Engineer: What surface does the binder cover?

Analyst: A helix rich in charged residues, along with neighbouring strands and loops, on a bacterial DUF4258 domain-containing protein. The complexes are modelled and the binding outcomes predicted from them, so nothing here is measured.

Engineer: The target sequence is: MTRIIYTVHAKERMAVRGITDQMVHEALEVPDERGIGYGSRTLAYRRFAQGRIKVVYVEEKEQIVVITVMWED

The starting binder, an antibody Fv, is: VH: EVQLVESGGGLVKPGGSLRLSCAASGYTTKGYAIHWVRQAPGKGLEWIGYITVNGGYKHYNEKFKTRFTISVDKAKNSAYLQMNSLRAEDTAVYYCTRESNSIDSIEYWGQGTLVTVSS VL: DIQMTQSPSSLSASVGDRVTITCRASEDIYGILAWYQQKPGKVPKLLIYDASTLQTGVPSRFSGTGSGTDYTLTISSLQPEDVATYFCQQSFDTNYTFGQGTKLEIK

In silico complex, binder last:
């Protein structure tokens, strides 16, 4: 099982932006699009009724580290 | 179009107080944050803090936390910067700025309002 | 706090030159870095966010690169209207910080 770890920044952005842990988990598990981010980052996109989110993360051995999360316009 | 208009700047004596206003237009259903940034004459940019428009969630640069307060009036689409115990080094142009929930950066800048702290 | 150090503090270059400005963070900011342009007498304007993404309406001669702690703004062919002070900013930490600025002039 892959653990999901959040940076302090990601947790702050989720709180400020009203993006929940469940939304992030669903975007990581069943993204509607994946992309390559800047540097070693990976992108996962997922549409919800409220809008589409982008999850910026890096993959490590036994875990995923979420760097930031935002709404896509 | 996003527009941000600051007001309330002027001359104030050391130890005084002043409240700056920021009238904002152009918003999204997902909300945004208003940041205050200042620039002393001939100097660089200094971040003061932000408030979210919908939830009142705030963060301050620790340097200003005891003297400055950011607030929002959602009904008027306005944000405020209350500055107390002003010092000469607080002389600067104060910008109201906006960060949307779609990027991790300040996107839009107001025109600024000048605050001069002098005897 | 994450300190942002720009270099050089100022530079002078000719129209058509390739210009680079560097920005160093005191710790990893994971590419959550913006570049701002402030022309004389004007307010700052966002050029680049997420280290390398151009804001809408920014000319393609501007580009950003870098990762970890070291970031670079490049102007591929300097134009007269690019006279400005350039600032980097990190927004990864809860306390946003700007670099001290780089003043760019035309010879």
């Amino acid at each position: 099982m892959t653990r999901i770890i959040y940076t302090v920044h990601a947790k702050e952005r989720m709180a400020v932006r009203g993006i929940t842990d469940q939304m992030v988990h669903e975007a990581l598990e069943v993204p509607d699009e994946r992309g390559i981010g800047y540097g070693s980052r990976t992108l996962a996109y997922r549409r919800f009724a409220q809008g589409r989110i982008k999850v910026v993360y890096v993959e490590e051995k036994e875990q995923i580290v979420v760097i930031t999360v935002m709404w896509e316009d | 179009e996003v527009q941000l208009v600051e007001s309330g700047g002027g001359l104030v004596k050391p130890g005084g107080s002043l409240r700056l206003s920021c009238a904002a237009s152009g918003y999204t259903t997902k909300g945004y944050a208003i940041h205050w940034v200042r620039q002393a004459p001939g100097k660089g940019l200094e971040w003061i803090g932000y408030i979210t428009v919908n939830g009142g969630y705030k963060h301050y640069n620790e340097k200003f936390k005891t003297r400055f307060t950011i607030s929002v009036d959602k009904a008027k689409n306005s944000a405020y910067l209350q500055m107390n115990s002003l010092r000469a080094e607080d002389t600067a142009v104060y910008y109201c700025t906006r960060e949307s929930n779609s990027i991790d950066s300040i996107e839009y800048w107001g025109q600024g309002t000048l605050v001069t702290v002098s005897s | 706090d994450i300190q942002m150090t720009q270099s050089p503090s100022s530079l002078s270059a000719s129209v058509g030159d390739r210009v680079t400005i560097t920005c160093r963070a005191s710790e990893d900011i994971y590419g959550i870095l913006a570049w701002y342009q402030q022309k004389p007498g004007k307010v700052p304007k966002l050029l680049i966010y997420d280290a390398s993404t151009l804001q809408t309406g920014v000319p393609s001669r501007f580009s950003g690169t870098g990762s970890g702690t070291d970031y670079t703004l490049t102007i591929s062919s300097l134009q007269p209207e690019d006279v400005a002070t350039y600032f980097c900013q990190q927004s990864f930490d809860t306390n946003y910080t700007f670099g001290q600025g780089t003043k760019l002039e035309i010879k």

Numbering runs sequentially along each chain, without an antibody scheme. What does heavy Lys30→Ile / light Thr94→Lys do?

Analyst: It ranks lower than the start, which remains the running best. In CDR-H1, heavy Lys30 hydrogen-bonds to the backbone of target Gln50 and rests against target Trp71. Isoleucine cannot make that bond and only grazes the surface. Light Lys94 lies against target Glu12 as threonine does, with no salt bridge despite the opposite charges.

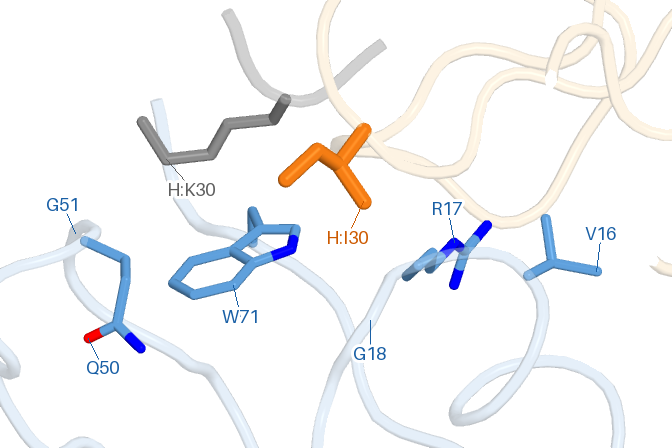
Heavy Lys30→Ile near target Gln50 and Trp71, with the old side chain gray, the new one orange and target residues blue. Throughout, dashed lines are the polar contacts of just the one model drawn; the description keeps to bonds found in a majority of the models.

Engineer: How about heavy Tyr57→Phe / light Phe92→Leu?

Analyst: That is expected to be a weaker binder. Heavy Phe57, in CDR-H2, keeps target Val16 and adds Ala15. Light Leu92, in CDR-L3, preserves the packing and backbone bond with target His9, but light Ile32 loses its contact there. An aromatic ring may support this patch better.

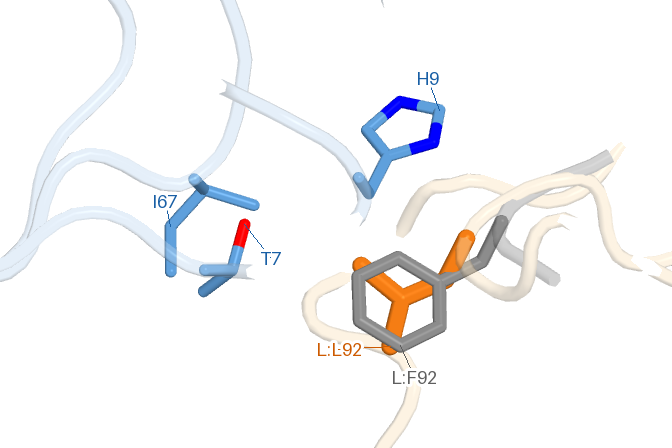
Light Phe92→Leu beside target Thr7, His9 and Ile67.

Engineer: And heavy Ser100→Ala / heavy Asp104→Phe, both in CDR-H3?

Analyst: The pair is predicted to be very harmful, leaving no reliable binding arrangement. Heavy Ser100 only brushes target Arg17, but heavy Asp104 forms a salt bridge with it and hydrogen-bonds to target His9 and Thr68. Phenylalanine can do neither, which is the likelier cause.

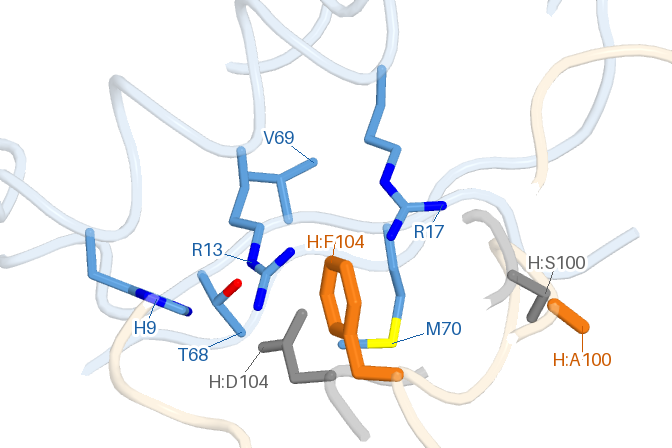
Heavy Ser100→Ala / heavy Asp104→Phe with target His9, Arg17 and Thr68.

Engineer: What happens with heavy Tyr50→Pro / light Gly31→Leu?

Analyst: It ranks higher and becomes the running best. In CDR-L1, light Gly31 scarcely reaches target Arg41, whereas leucine lies against both Arg41 and Tyr38. Heavy Pro50 gives up tyrosine's hydrogen bonds to target Glu12 and Arg13 and its contact with Val16. Light Thr94 gains a hydrogen bond to target Glu12, while light Ile32 leaves target Thr68. The leucine's packing may outweigh the losses, though neither edit is seen alone.

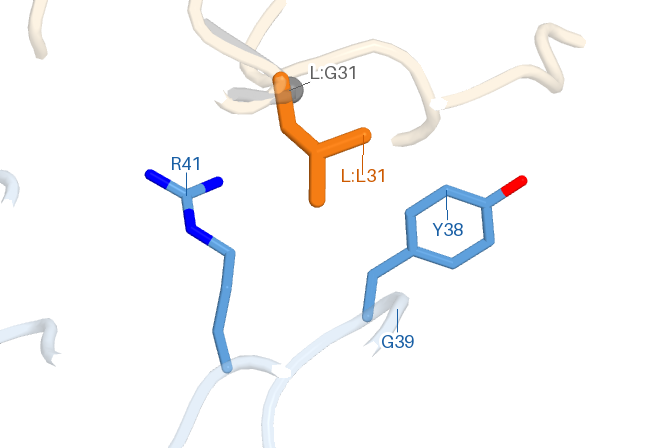
Light Gly31→Leu beside target Tyr38, Gly39 and Arg41.

Engineer: From there, what about heavy Glu99→Trp / light Asp93→Tyr?

Analyst: This design ranks far lower. Heavy Glu99, in CDR-H3, trades its salt bridge with target Arg17 for tryptophan packing against Arg13. Light position 93 has no stable target contact either way, and light Thr94 loses hold of target Glu12. Bulk seems a poor substitute for negative charge beside these arginines.

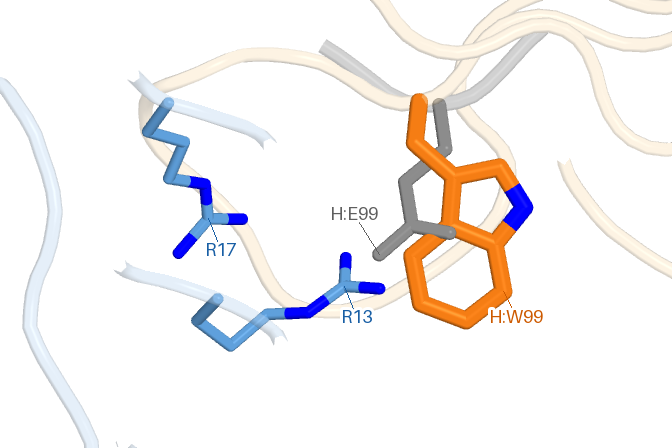
Heavy Glu99→Trp with target Arg13 and Arg17.

Engineer: How does heavy Tyr57→Phe / light Ser91→Lys fare?

Analyst: A much weaker binder is expected. Without its hydroxyl, heavy position 57 loses a hydrogen bond to target Glu12, and light Lys91 loses serine's backbone bond to target His9. The antibody shifts, separating heavy Glu99 from target Arg17. Lysine may be too long or too positive for this spot, but the movement makes blame hard to assign.

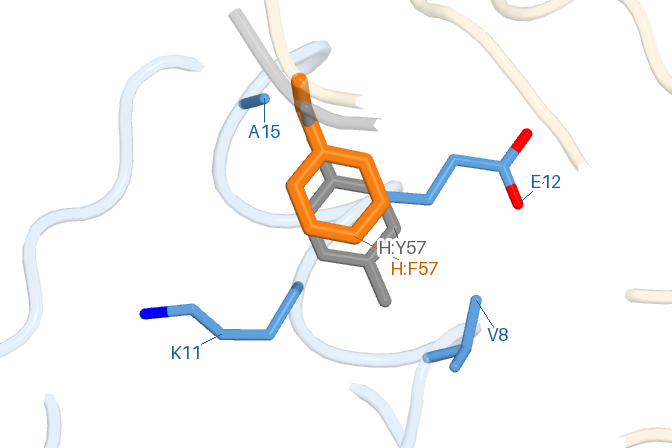
Heavy Tyr57→Phe near target Val8, Lys11 and Glu12, with the old binder laid onto the new pose.

Engineer: What of heavy Ile103→Phe / light Tyr96→Glu?

Analyst: Together they are predicted to be helpful, and both carry forward. In CDR-L3, light Glu96 replaces tyrosine's hydrogen bond to target Arg13 with a salt bridge. Heavy Phe103 keeps the backbone bond to target Arg17, which needs no particular side chain. Charge pairing is a plausible reason for the gain, although the phenylalanine may contribute.

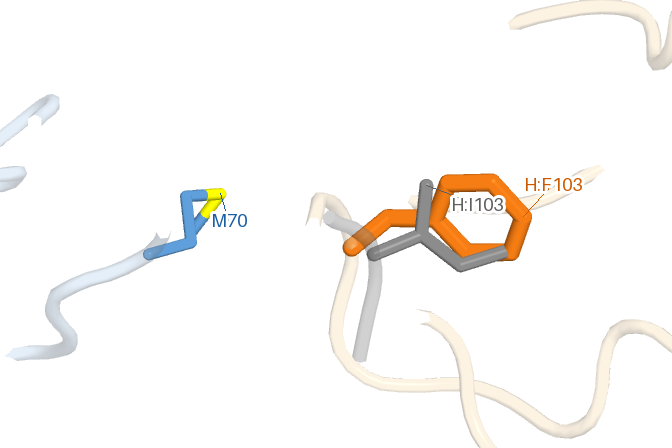
Heavy Ile103→Phe near target Met70.

Engineer: And heavy Phe103→Val / light Leu31→Trp?

Analyst: It ranks lower. Light Trp31 keeps target Tyr38 and Arg41 and spreads over Gly39 and Ser40, while heavy Val103 retains its backbone bond. Elsewhere, hydrogen bonds disappear between heavy Ser102 and target Trp71, and between light Ser91 and target Arg13. The wider coverage apparently fails to compensate.

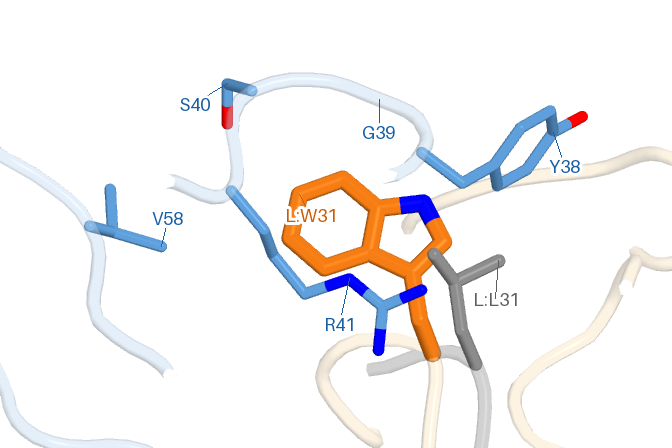
Light Leu31→Trp with target Tyr38, Gly39, Ser40 and Arg41.

Engineer: What comes of heavy Glu99→Asp / heavy Asp104→Arg / light Thr94→Ser?

Analyst: The combination is predicted to be very harmful, and the antibody cannot be placed with confidence. In the running best, heavy Glu99 and Asp104 both pair with target Arg13 and Arg17. Shortening one acid and reversing the other's charge probably breaks that network. Light Ser94 also lacks threonine's methyl group beside target Glu12.

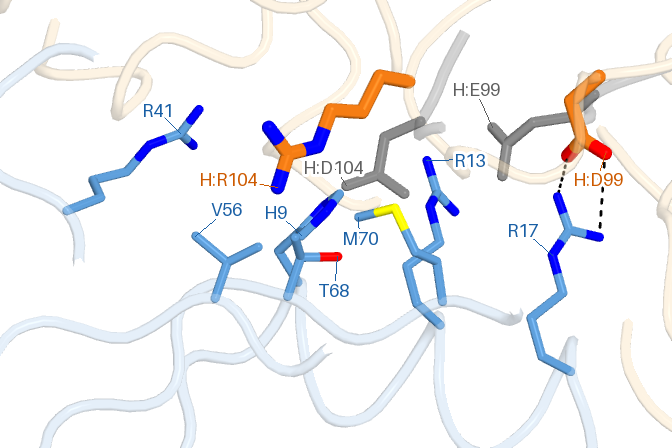
Heavy Glu99→Asp / heavy Asp104→Arg with target His9, Arg13 and Arg17.

Engineer: How about heavy Asn101→Gln / light Tyr30→Arg / light Ser52→Ala?

Analyst: This is expected to be a stronger binder, and it becomes the running best. Heavy Gln101 keeps the backbone pairing with target Trp71 but loses asparagine's packing there and the bond to target Arg17. Light Arg30 stays against target Ile67 without the backbone bond to Arg41, and light Ala52, in CDR-L2, still meets target Tyr38. These contacts do not explain the gain.

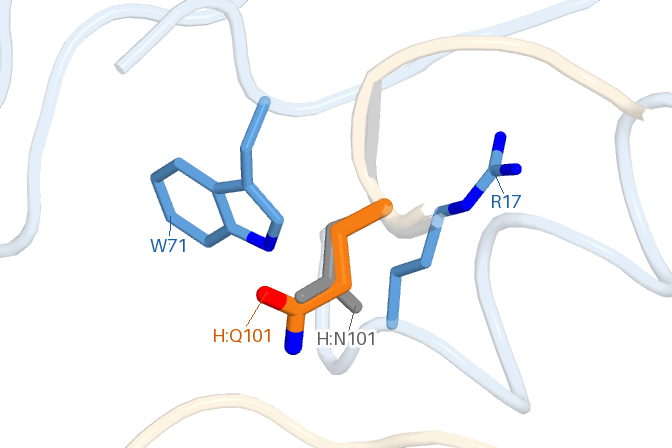
Heavy Asn101→Gln beside target Arg17 and Trp71.

Engineer: What does heavy Asp104→Tyr / light Arg30→Tyr do?

Analyst: It ranks far lower, with no dependable model of the complex. Light Tyr30 restores a residue that earlier designs accommodate against target Ile67. Suspicion therefore falls on heavy Tyr104, a large neutral ring replacing the small acid that links target His9, Arg17 and Thr68.

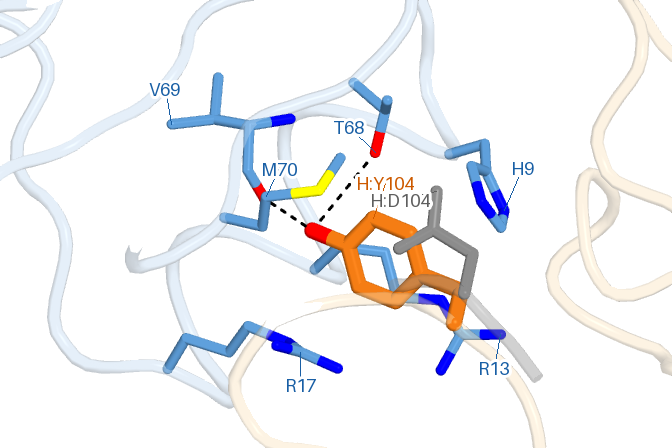
Heavy Asp104→Tyr with target His9, Arg17 and Thr68.

Engineer: And heavy Ala33→Pro / heavy Tyr57→Arg / light Asp50→Gly?

Analyst: Those edits are predicted to be harmful. Heavy Pro33 and Arg57 both maintain contact with target Val16, and the arginine gains a salt bridge to target Glu12. However, light Gly50 gives up the salt bridge from CDR-L2 to target Arg41, and light Thr94 loses its hydrogen bond to target Glu12. The new charge pair may not repay those losses.

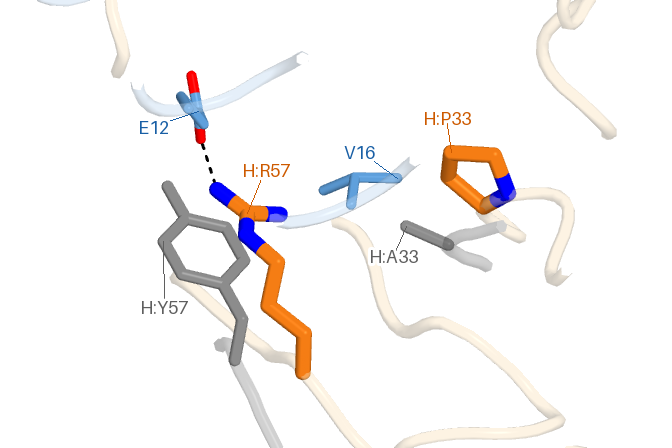
Heavy Ala33→Pro / heavy Tyr57→Arg near target Glu12 and Val16.

Engineer: What about heavy Lys30→Trp / light Phe92→His?

Analyst: The design is expected to be a much weaker binder. Heavy Trp30 finds no lasting contact, whereas lysine reaches the backbone of target Gln50 and Asp73. Light His92 only skims target His9, losing phenylalanine's backbone bond there and its packing against Thr7 and His9. Either loss could matter.

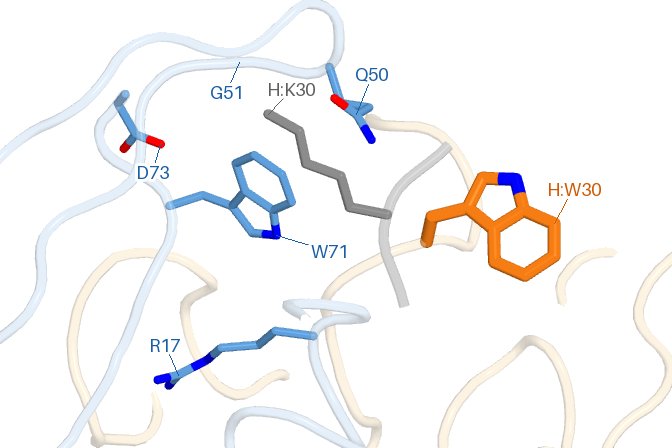
Heavy Lys30→Trp near target Gln50, Trp71 and Asp73.

Engineer: How does heavy Asp104→Lys / light Phe92→Ser compare?

Analyst: It ranks far below the running best. Heavy Lys104 pairs with target Glu12 instead of Arg17, the antibody shifts, and CDR-H3 loses its hydrogen bonds to the backbone of target Trp71. Light Ser92 hardly reaches target His9. A new salt bridge seems worth little when the surrounding fit is lost.

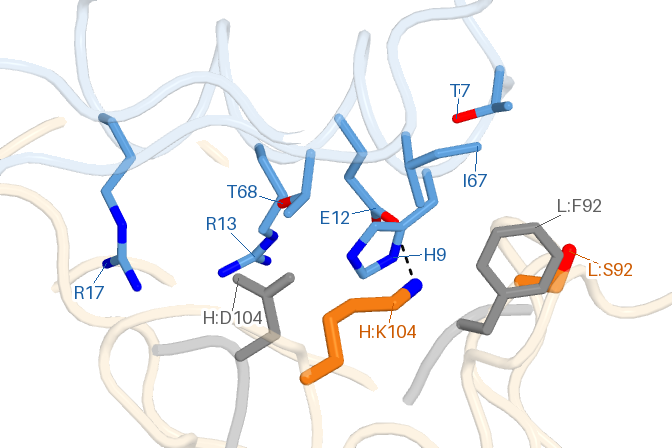
Heavy Asp104→Lys / light Phe92→Ser with target His9, Glu12 and Arg17.

Engineer: And heavy Ser100→Glu / heavy Gln101→Trp?

Analyst: A weaker binder is expected. Both positions keep their backbone bonds, and heavy Trp101 adds packing against target Trp71, but heavy Glu100 forms no salt bridge with target Arg17. Heavy Ser102, light Ser91 and light Phe92 lose hydrogen bonds, suggesting that the larger side chains disturb the fit, even though light Arg30 gains a salt bridge to target Glu60.

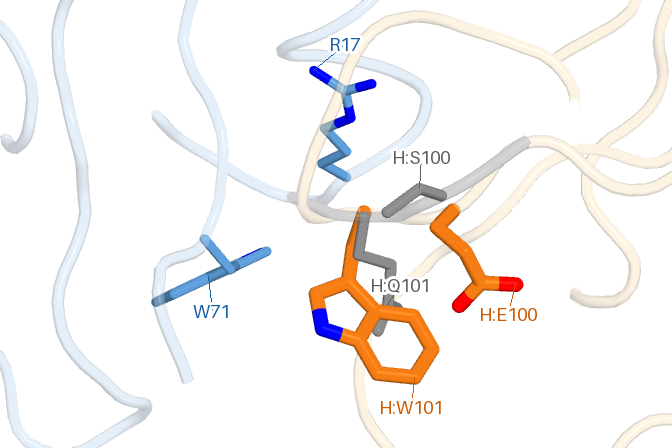
Heavy Ser100→Glu / heavy Gln101→Trp beside target Arg17 and Trp71.

Engineer: What happens with heavy Gly31→Leu / light Leu31→Ile?

Analyst: The pair is predicted to be harmless, ranking about the same, and is not carried forward. Heavy Leu31 settles against target Val16 and Arg17, which glycine only brushes. Light Ile31 keeps target Tyr38 and Arg41 and adds Gly39. Heavy Lys30 loses its bond to target Asp73, perhaps offsetting the extra packing.

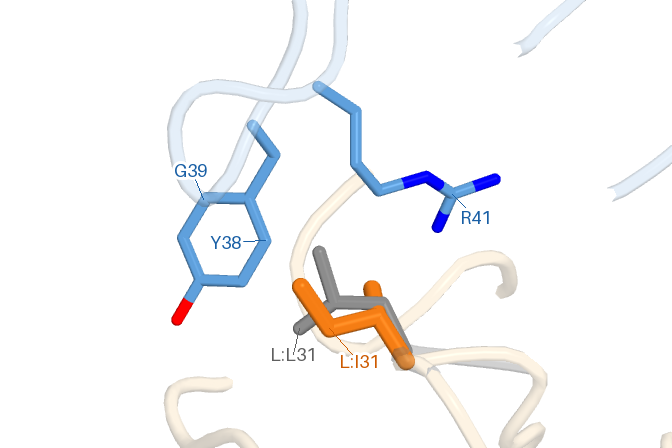
Light Leu31→Ile with target Tyr38, Gly39 and Arg41.

Engineer: How about heavy Phe103→Tyr / heavy Asp104→Tyr / light Ile32→Leu?

Analyst: That ranks far lower, and no trustworthy arrangement emerges. Heavy Tyr103 adds only a hydroxyl, and light Leu32 reshapes a side chain that lies against target His9. Removing the heavy Asp104 carboxylate is the more drastic change and the likelier cause.

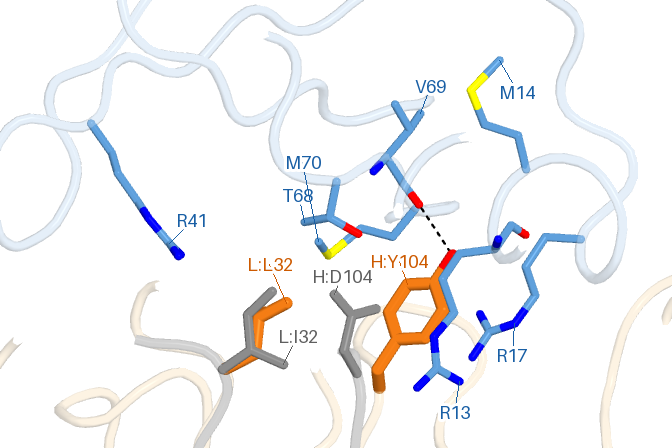
Heavy Asp104→Tyr / light Ile32→Leu near target Arg13, Arg17 and Thr68.

Engineer: And heavy Ser100→Ala / heavy Asp104→Ala?

Analyst: It is predicted to be very harmful, again without a reliable placement. Alanine could in principle keep the backbone bond from heavy position 100 to target Arg17, but cannot replace aspartate's salt bridge and hydrogen bonds. Since a small residue at heavy 104 also fares badly, crowding alone is an unlikely explanation.

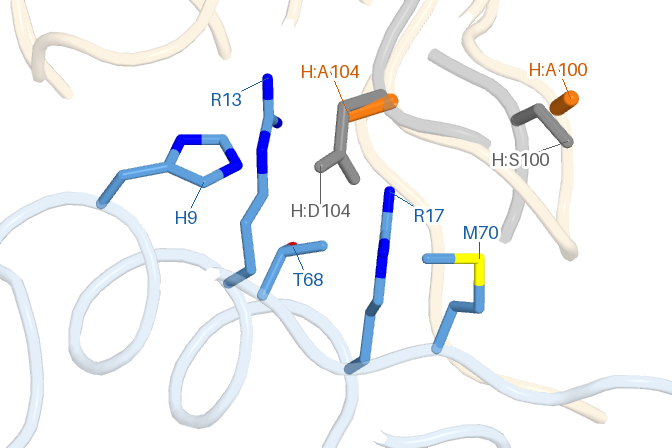
Heavy Ser100→Ala / heavy Asp104→Ala with target His9, Arg17 and Thr68.

Engineer: Which design is best overall?

Analyst: The one carrying heavy Tyr50→Pro / heavy Asn101→Gln / heavy Ile103→Phe / light Tyr30→Arg / light Gly31→Leu / light Ser52→Ala / light Tyr96→Glu. It ranks far higher than the start, and its interface is predicted with confidence.

Its sequence is: VH: EVQLVESGGGLVKPGGSLRLSCAASGYTTKGYAIHWVRQAPGKGLEWIGPITVNGGYKHYNEKFKTRFTISVDKAKNSAYLQMNSLRAEDTAVYYCTRESQSFDSIEYWGQGTLVTVSS VL: DIQMTQSPSSLSASVGDRVTITCRASEDIRLILAWYQQKPGKVPKLLIYDAATLQTGVPSRFSGTGSGTDYTLTISSLQPEDVATYFCQQSFDTNETFGQGTKLEIK

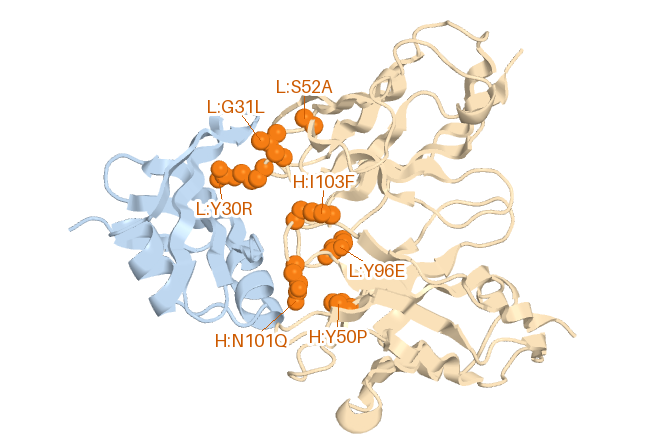
The whole final complex, with the target pale blue, the binder pale orange and side chains that differ from the start as orange spheres.

Engineer: So what does this target want from a binder?

Analyst: The predictions favor acids facing target Arg13 and Arg17: heavy Glu99, heavy Asp104 and light Glu96. The case is strongest for heavy Asp104, which also bonds to target His9 and Thr68. Every design replacing it ranks far lower, although each includes other edits.

Around that centre, they favor aromatic light Phe92 against target His9, heavy Tyr57 against target Glu12 and Val16, and leucine or isoleucine at light 31 against target Tyr38 and Arg41. They also favor keeping light Asp50 paired with target Arg41, heavy Lys30 reaching the target backbone, and CDR-H3 bonded to the backbone of target Trp71.

They disfavor neutral or positive replacements for the central heavy-chain acids, and bulky residues that add local contact at the cost of hydrogen bonds elsewhere.